Designing a nanobody against a Bacteroidota helix-turn-helix protein

A lone tyrosine stands out among the leucines, isoleucines and methionine of a largely helical site on a helix-turn-helix domain-containing protein from Bacteroidota. Polar loops border this site, the target of the nanobody below. All structures and binding effects here were computed, and none was measured.

Target sequence: MNVELITRDDLEKFKKELFEEIRKHHPHPRRQEHEPRAWLKSFEVRKLLGISAGTLQNLRVNGTLPFKKIGGLMYYKYEDIQKLMEGGDDGE

Starting nanobody: EVQLVESGGGLVQAGGSLRLSCAASGFTLSKGYTTWYRQAPGKEREWVAAIISRRITLYADSVKGRFTISRDNSKNTVYLQMNSLKPEDTAVYYCNVLRLYPGGTYDQYWGQGTQVTVSS

Co-folded model of the target and the binder:
Amino acid sequence: MNVELITRDDLEKFKKELFEEIRKHHPHPRRQEHEPRAWLKSFEVRKLLGISAGTLQNLRVNGTLPFKKIGGLMYYKYEDIQKLMEGGDDGE
Amino acid sequence: EVQLVESGGGLVQAGGSLRLSCAASGFTLSKGYTTWYRQAPGKEREWVAAIISRRITLYADSVKGRFTISRDNSKNTVYLQMNSLKPEDTAVYYCNVLRLYPGGTYDQYWGQGTQVTVSS
């Protein structure tokens, strides 16, 4: 099993930088008592959805789930996962 | 408040078919992520199939081509059609619903399970 590990320090730096960019372009909302989870790592998405690494890779490759590659790791917006579920209406 | 009721399990001969149902109340299934899991005695719970939307269905390799997950929004029910059943499919099958909220929190709901037994 080949697993890339992010240290706690790496995650804190990324989180700080991401939150600074978000605050800069989006005024802080009045609901500040909830810590936002804007981005999930592959491990977190797999745990949330109960899927295998191969299944998650297929979702990336076929374009179903948007992702962003940062430092060799894949990140997914929580909002994009919500959209998959909420946009699950019957198509045509 | 949210309740999931599985049904459709039973005893069937190898090669046969069953259709499991997961009927939900208190939540609209088209707005959530519904998953079927199964657990055989002495084994860990195994992910089987999931439906994100009508067009996005996911399957474990062990059931691809034999099982089909679908959803009937008018009945607020998710189905698992199981064809070409094998003794290895014997397990209690559970319905799980994941409901995501803004801000990164979520709820998970489980049904009681329905027994599927496949005899040779």

Residues are numbered sequentially along each chain, without an antibody numbering scheme. Mutations always belong to the binder, and the residues they contact belong to the target. Each variant was built on, and compared with, the current lead.

1. I52F+Y106W changed two loops. I52 in CDR2 lay against target L84 and M85, while Y106 in CDR3 touched L48. Incorporating the pair boosted predicted affinity, making this the current lead. F52 additionally reached L49 and W106 reached Q32, while the binder's L58 picked up L59 and its L98 picked up M85. Larger rings probably covered more of this greasy surface, though either mutation could have driven the gain.

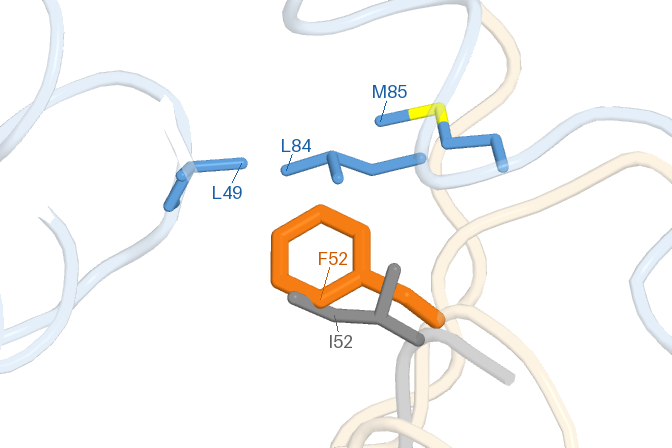
I52F beside target L49, L84 and M85, with the old side chain gray, the new one orange and target residues blue. These views use one predicted model apiece and draw its polar contacts as dashes; the text goes by what most predictions agree on, which may be fewer bonds.

2. F52M+R54G altered CDR2, where F52 spanned target L49, L84 and M85 and the backbone of R54 hydrogen-bonded to D89. This form of the binder was predicted to grip the target less tightly. M52 lost M85, and G54 only grazed D89. A slimmer side chain at 52 and a floppier loop may both have contributed.

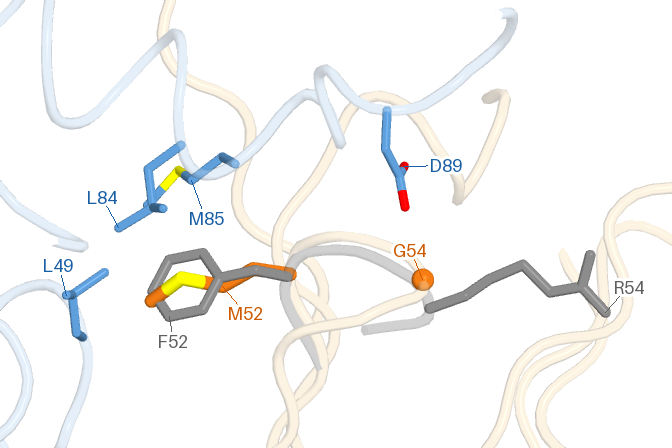
F52M+R54G near target L49, L84, M85 and D89, with the old binder overlaid on the new pose.

3. Next came L100Y+G104A in CDR3. L100 nestled among target L48, Y78, I81, Q82 and M85, and G104 brushed Y78. Binding dropped sharply, per the model. Y100 touched Y78, Q82 and E86 but lost L48, I81 and M85. A104 gained a backbone hydrogen bond to Y78 as the binder's Y101 lost its own. The rigid tyrosine was probably a poor fit for the hydrophobic hollow that leucine had filled.

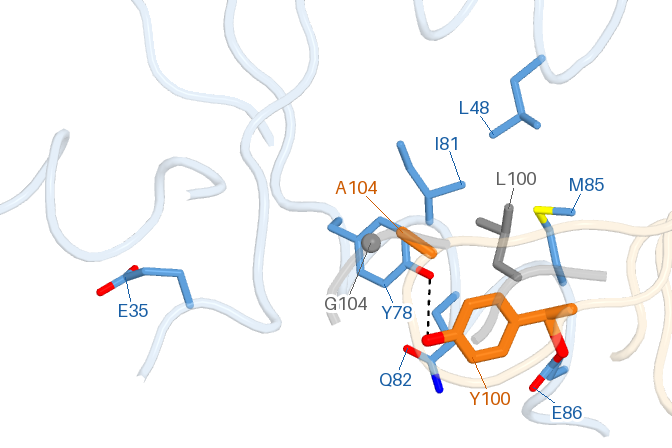
L100Y+G104A with target E35, L48, Y78, I81, Q82, M85 and E86.

4. Y101L+W106Y replaced Y101, whose backbone bonded to target Y78, and W106, which lay against Q32 and L48. Incorporating both reduced predicted affinity. L101 kept the backbone bond, while Y106 touched only L48. The smaller ring's shorter reach is one possible cause, but the two effects could not be separated.

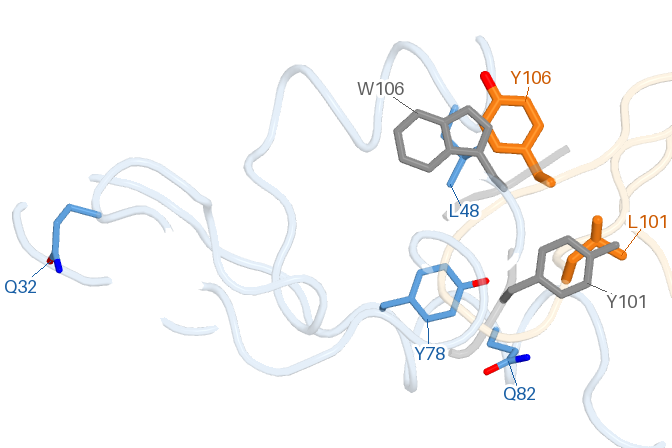
Y101L+W106Y with target Q32, L48, Y78 and Q82.

5. F52I+Y101L swapped out the ring over target L49, L84 and M85, along with the tyrosine whose backbone bonded to Y78. The resulting binder held the target less tightly in the prediction. L101 again preserved the bond, but I52 reached only L84, and the binder's L58 lost L59. Thinner hydrophobic packing around CDR2 seems a likely contributor.

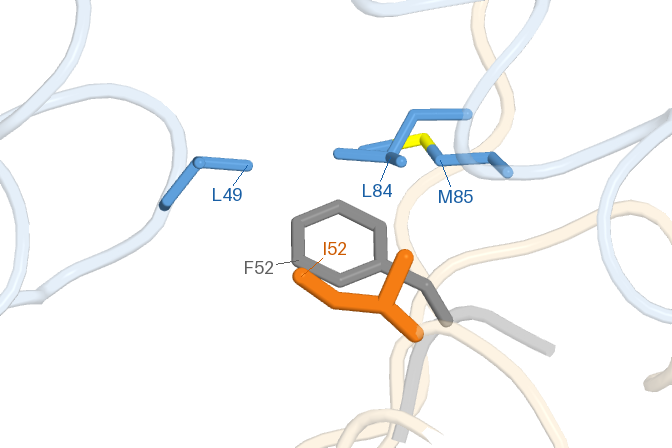
F52I with target L49, L84 and M85.

6. T105I+W106Y changed neighbors in CDR3. The backbone of T105 bonded to target Y78, and W106 touched Q32 and L48. Modelled binding fell. I105 retained the backbone bond without adding contacts, and Y106 again gave up Q32, so the extra hydrophobicity at 105 apparently offered no compensation.

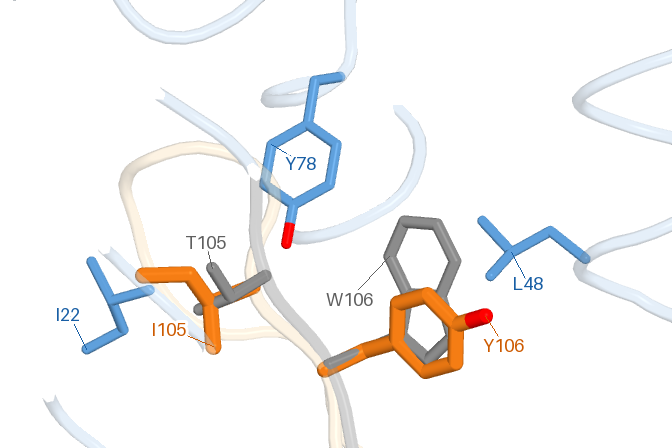
T105I+W106Y with target I22, L48 and Y78, the old binder overlaid on the new pose.

7. L98F+P102L involved L98, which rested on target L48 and M85, and P102, which skimmed Q82. Incorporating them greatly reduced predicted affinity. F98 kept the same partners, L102 pressed against Q82, and the binder's R99 gained a salt bridge to E86. However, T105 lost its bond to Y78 and W106 lost L48. Added bulk or the loss of a stiffening proline may have distorted CDR3.

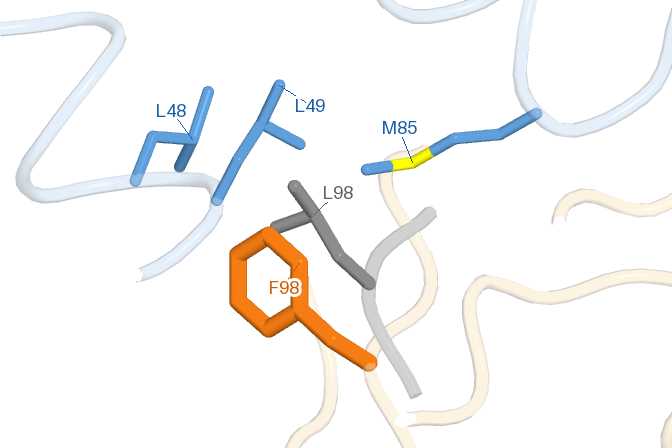
L98F with target L48, L49 and M85.

8. I56N+W106N put asparagine in place of I56, which touched target T64, and W106, which touched Q32 and L48. This form was predicted to grip about as tightly, and the current lead stayed. N56 only grazed T64 and L84, and N106 only grazed L48. The contacts do not explain why so little changed, and the result cautions against treating the tryptophan as essential.

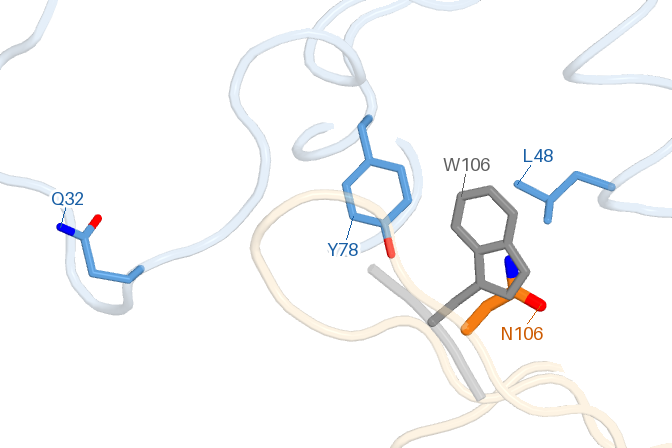
W106N with target Q32, L48 and Y78.

9. R54L+I56L returned to CDR2, where the R54 backbone bonded to target D89 and I56 leaned on T64. Binding rose, per the model, and this variant became the current lead. L54 made only glancing contact with G88 and D89, while L56 kept T64 and added L84. Leucine's different branching plausibly extended the hydrophobic contact, although neither mutation was tested alone.

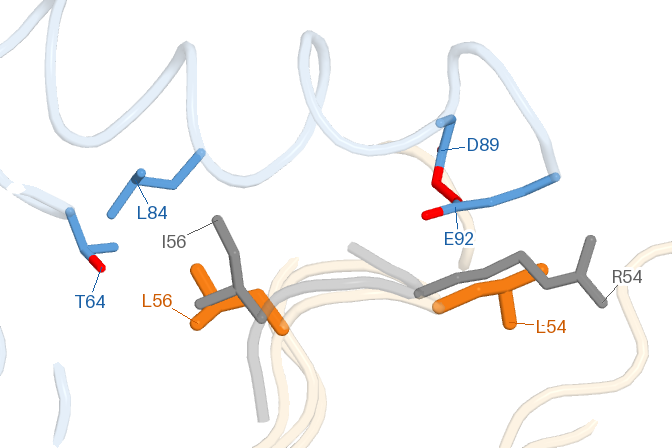
R54L+I56L with target T64, L84, D89 and E92.

10. L54G+W106Y removed the leucine skimming target G88 and D89, and the tryptophan that now lay against H34, L48 and Y78. Incorporating the pair cut predicted affinity steeply. G54 merely brushed G87, and Y106 kept only L48. The binder's S53 gained hydrogen bonds to the M85 and E86 backbone, but F52 lost L49, L56 lost T64, and framework R71 lost its salt bridge to D89. Glycine may have let CDR2 rearrange at the expense of its packing.

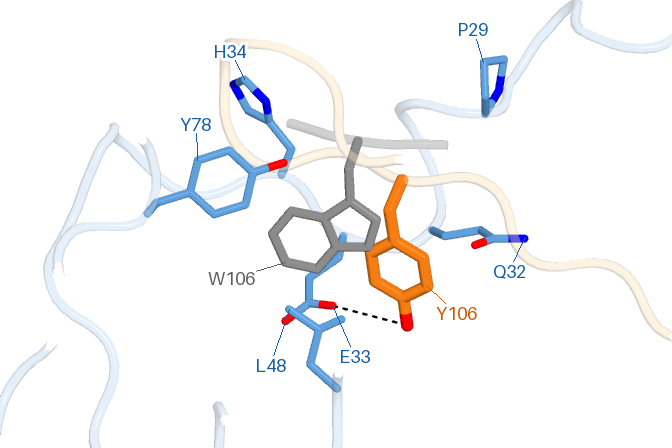
W106Y with target P29, Q32, E33, H34, L48 and Y78.

11. L58M+Y101I changed L58, the CDR2 residue over target T55 and L59, and Y101, with its backbone bond to Y78. This form had a weaker predicted grip. M58 traded T55 for I51, and I101 kept the bond. Such modest contact changes offer no clear explanation.

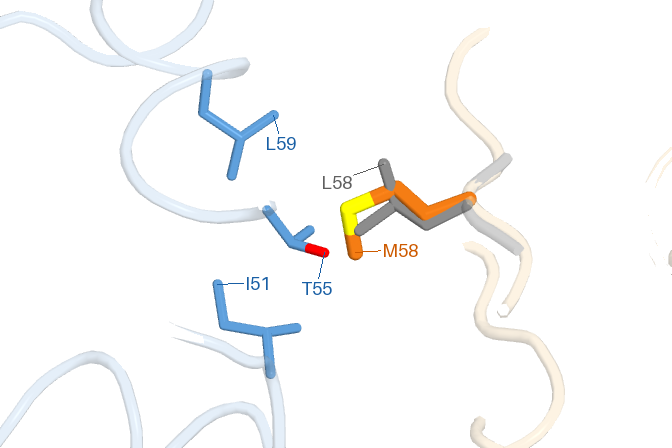
L58M with target I51, T55 and L59.

12. F52Y+L100T added a hydroxyl at two hydrophobic positions. F52 covered target L49, L84 and M85, and L100 sat among L48, Y78, I81, Q82 and M85. Predicted binding plunged, and the binder could not be placed with confidence. No new contacts could be read, but burying polar groups here would probably be costly, and threonine is also shorter than leucine.

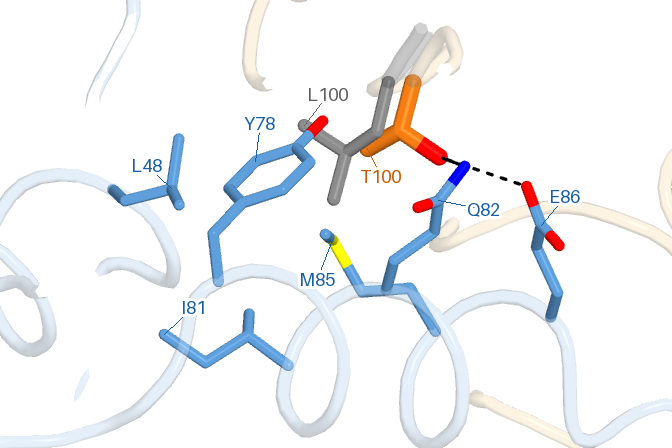
L100T with target L48, Y78, I81, Q82, M85 and E86.

13. Y33F+S53N altered CDR1 and CDR2. Y33 touched target L49 and M85 and hydrogen-bonded to the L49 backbone, while S53 lightly brushed L84, G88, D89 and E92. Incorporating both lowered predicted affinity. F33 kept the packing but, lacking a hydroxyl, lost the bond. N53 bonded to the backbone of L84 and G87, while the binder's L100 lost its backbone bond to Q82. The new bonds apparently did not repay the lost ones.

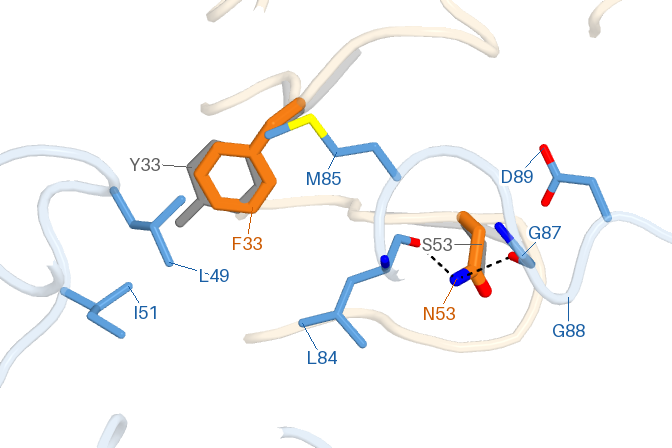
Y33F+S53N with target L49, I51, L84, M85, G87, G88 and D89.

14. F52I+W106Y restored two starting residues, replacing F52 over target L49, L84 and M85, and W106 over H34, L48 and Y78. This form gripped far less tightly in the model. I52 held only L84, Y106 held only L48, and the binder's L56 lost L84. Mirroring the first variant, this supported the two larger rings as a pair.

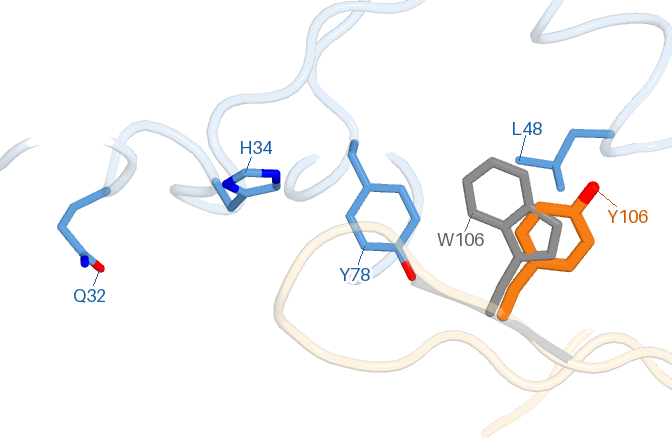
W106Y with target Q32, H34, L48 and Y78.

15. S30R+L100M changed S30 in CDR1, which skimmed target M85 and D89, and L100, lodged among L48, Y78, I81, Q82 and M85. Computed binding rose, giving a new current lead. M100 kept all those partners and the backbone bond to Q82, while the binder's R30 only grazed M85, D89 and D90. Elsewhere, G104 formed a backbone bond with target R37 and T105 reached H34 and P36, although F52 lost M85. Flexible methionine may have let CDR3 settle, or arginine may have complemented the acidic tail.

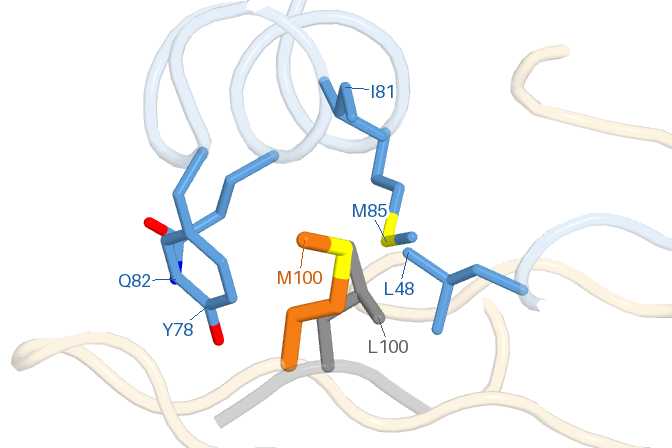
L100M with target L48, Y78, I81, Q82 and M85.

16. S53G+N96G replaced S53, now against target D89, and N96 in CDR3, which had no lasting target contact. Incorporating the glycines strongly reduced predicted affinity. G53 bonded to the L84 backbone and F52 regained M85, but the binder's L56 lost T64 and L84, and Q108 lost its bond to the L48 backbone. G96 still made no steady contact. Extra flexibility may have unsettled both loops.

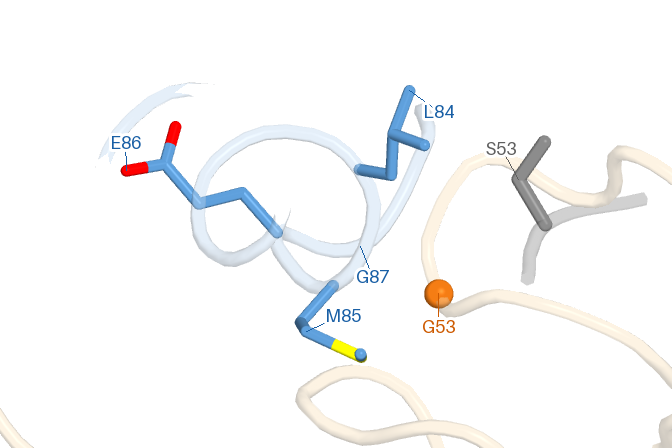
S53G with target L84, M85, E86 and G87, the old binder overlaid on the new pose.

17. F52G+Y101K removed the ring lying on target L49 and L84 and put a charge where the Y101 backbone bonded to Y78. This form was predicted to grip far less tightly, and it had no reliable modelled position. An empty space at 52 is a plausible cause, though the lysine may share the blame.

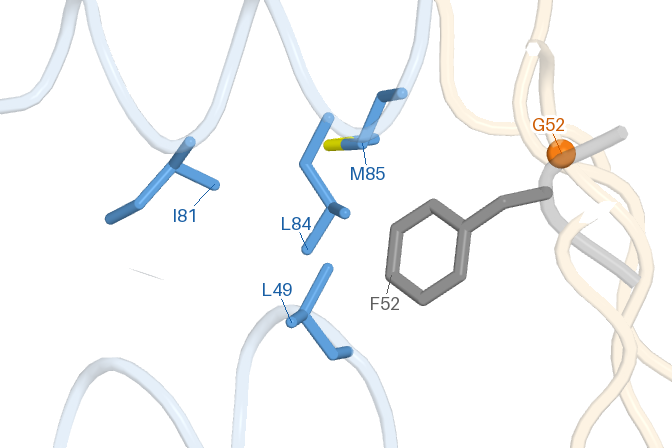
F52G with target L49, I81, L84 and M85.

18. F52M+G104P changed F52, against target L49 and L84, and G104, whose backbone bonded to that of R37. Binding dropped, per the model. M52 kept both partners, but the pose shifted and P104 lay against Y78 instead of bonding to R37. The binder's L98 lost M85 and T105 lost H34 and P36, although Y101 gained a backbone bond to Q82. Proline, with its constrained backbone and no amide hydrogen, probably could not reproduce glycine's arrangement.

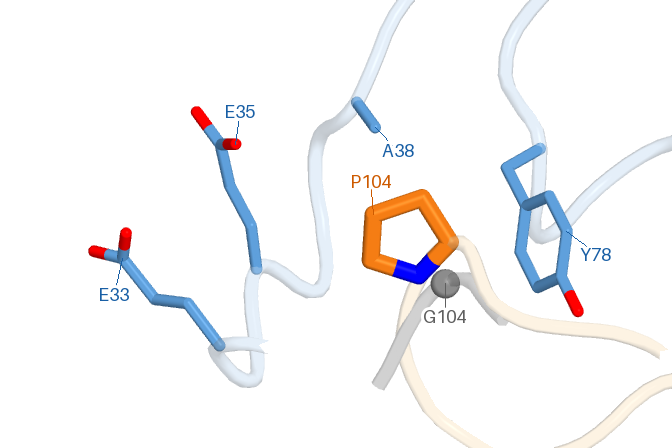
G104P with target E33, E35, A38 and Y78, the old binder overlaid on the new pose.

The best design overall was variant 15, carrying S30R+I52F+R54L+I56L+L100M+Y106W. It was predicted to bind far better than the starting nanobody, and its interface was modelled with confidence.

Final nanobody: EVQLVESGGGLVQAGGSLRLSCAASGFTLRKGYTTWYRQAPGKEREWVAAIFSLRLTLYADSVKGRFTISRDNSKNTVYLQMNSLKPEDTAVYYCNVLRMYPGGTWDQYWGQGTQVTVSS

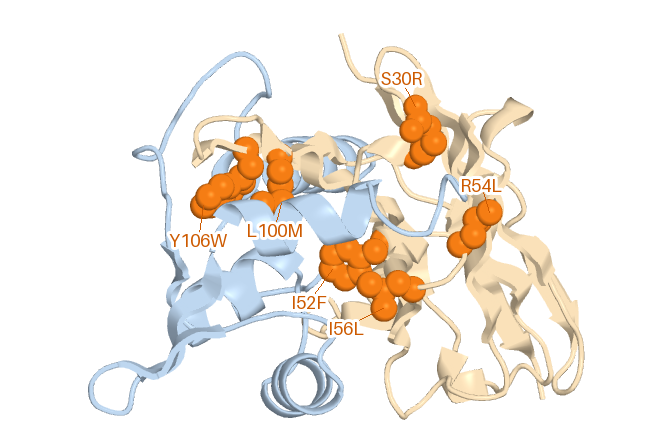
The whole final complex, with the target pale blue, the binder pale orange and side chains that differ from the start as orange spheres.

Because mutations came in pairs, preferences at single positions remain inferences. The predictions favor hydrophobic coverage of target L48, L49, I81, L84 and M85. On the binder, that means phenylalanine at 52, leucine at 56, 58 and 98, and a flexible, nonpolar methionine or leucine at 100. Tryptophan at 106 is favored over tyrosine, although one variant with asparagine there held level.

Around that core, the predictions favor keeping the binder's hydrogen bonds: Y33 and W47 to the target L49 backbone, Q108 to the L48 backbone, and the CDR3 main chain to Y78, Q82 and R37. They also favor keeping Y101, and the salt bridge from R71 to target D89. They disfavor variants that add glycine at 52 through 54, put a hydroxyl at 52 or 100, or disturb P102 and G104, since new contacts at the rim seldom made up for those lost elsewhere.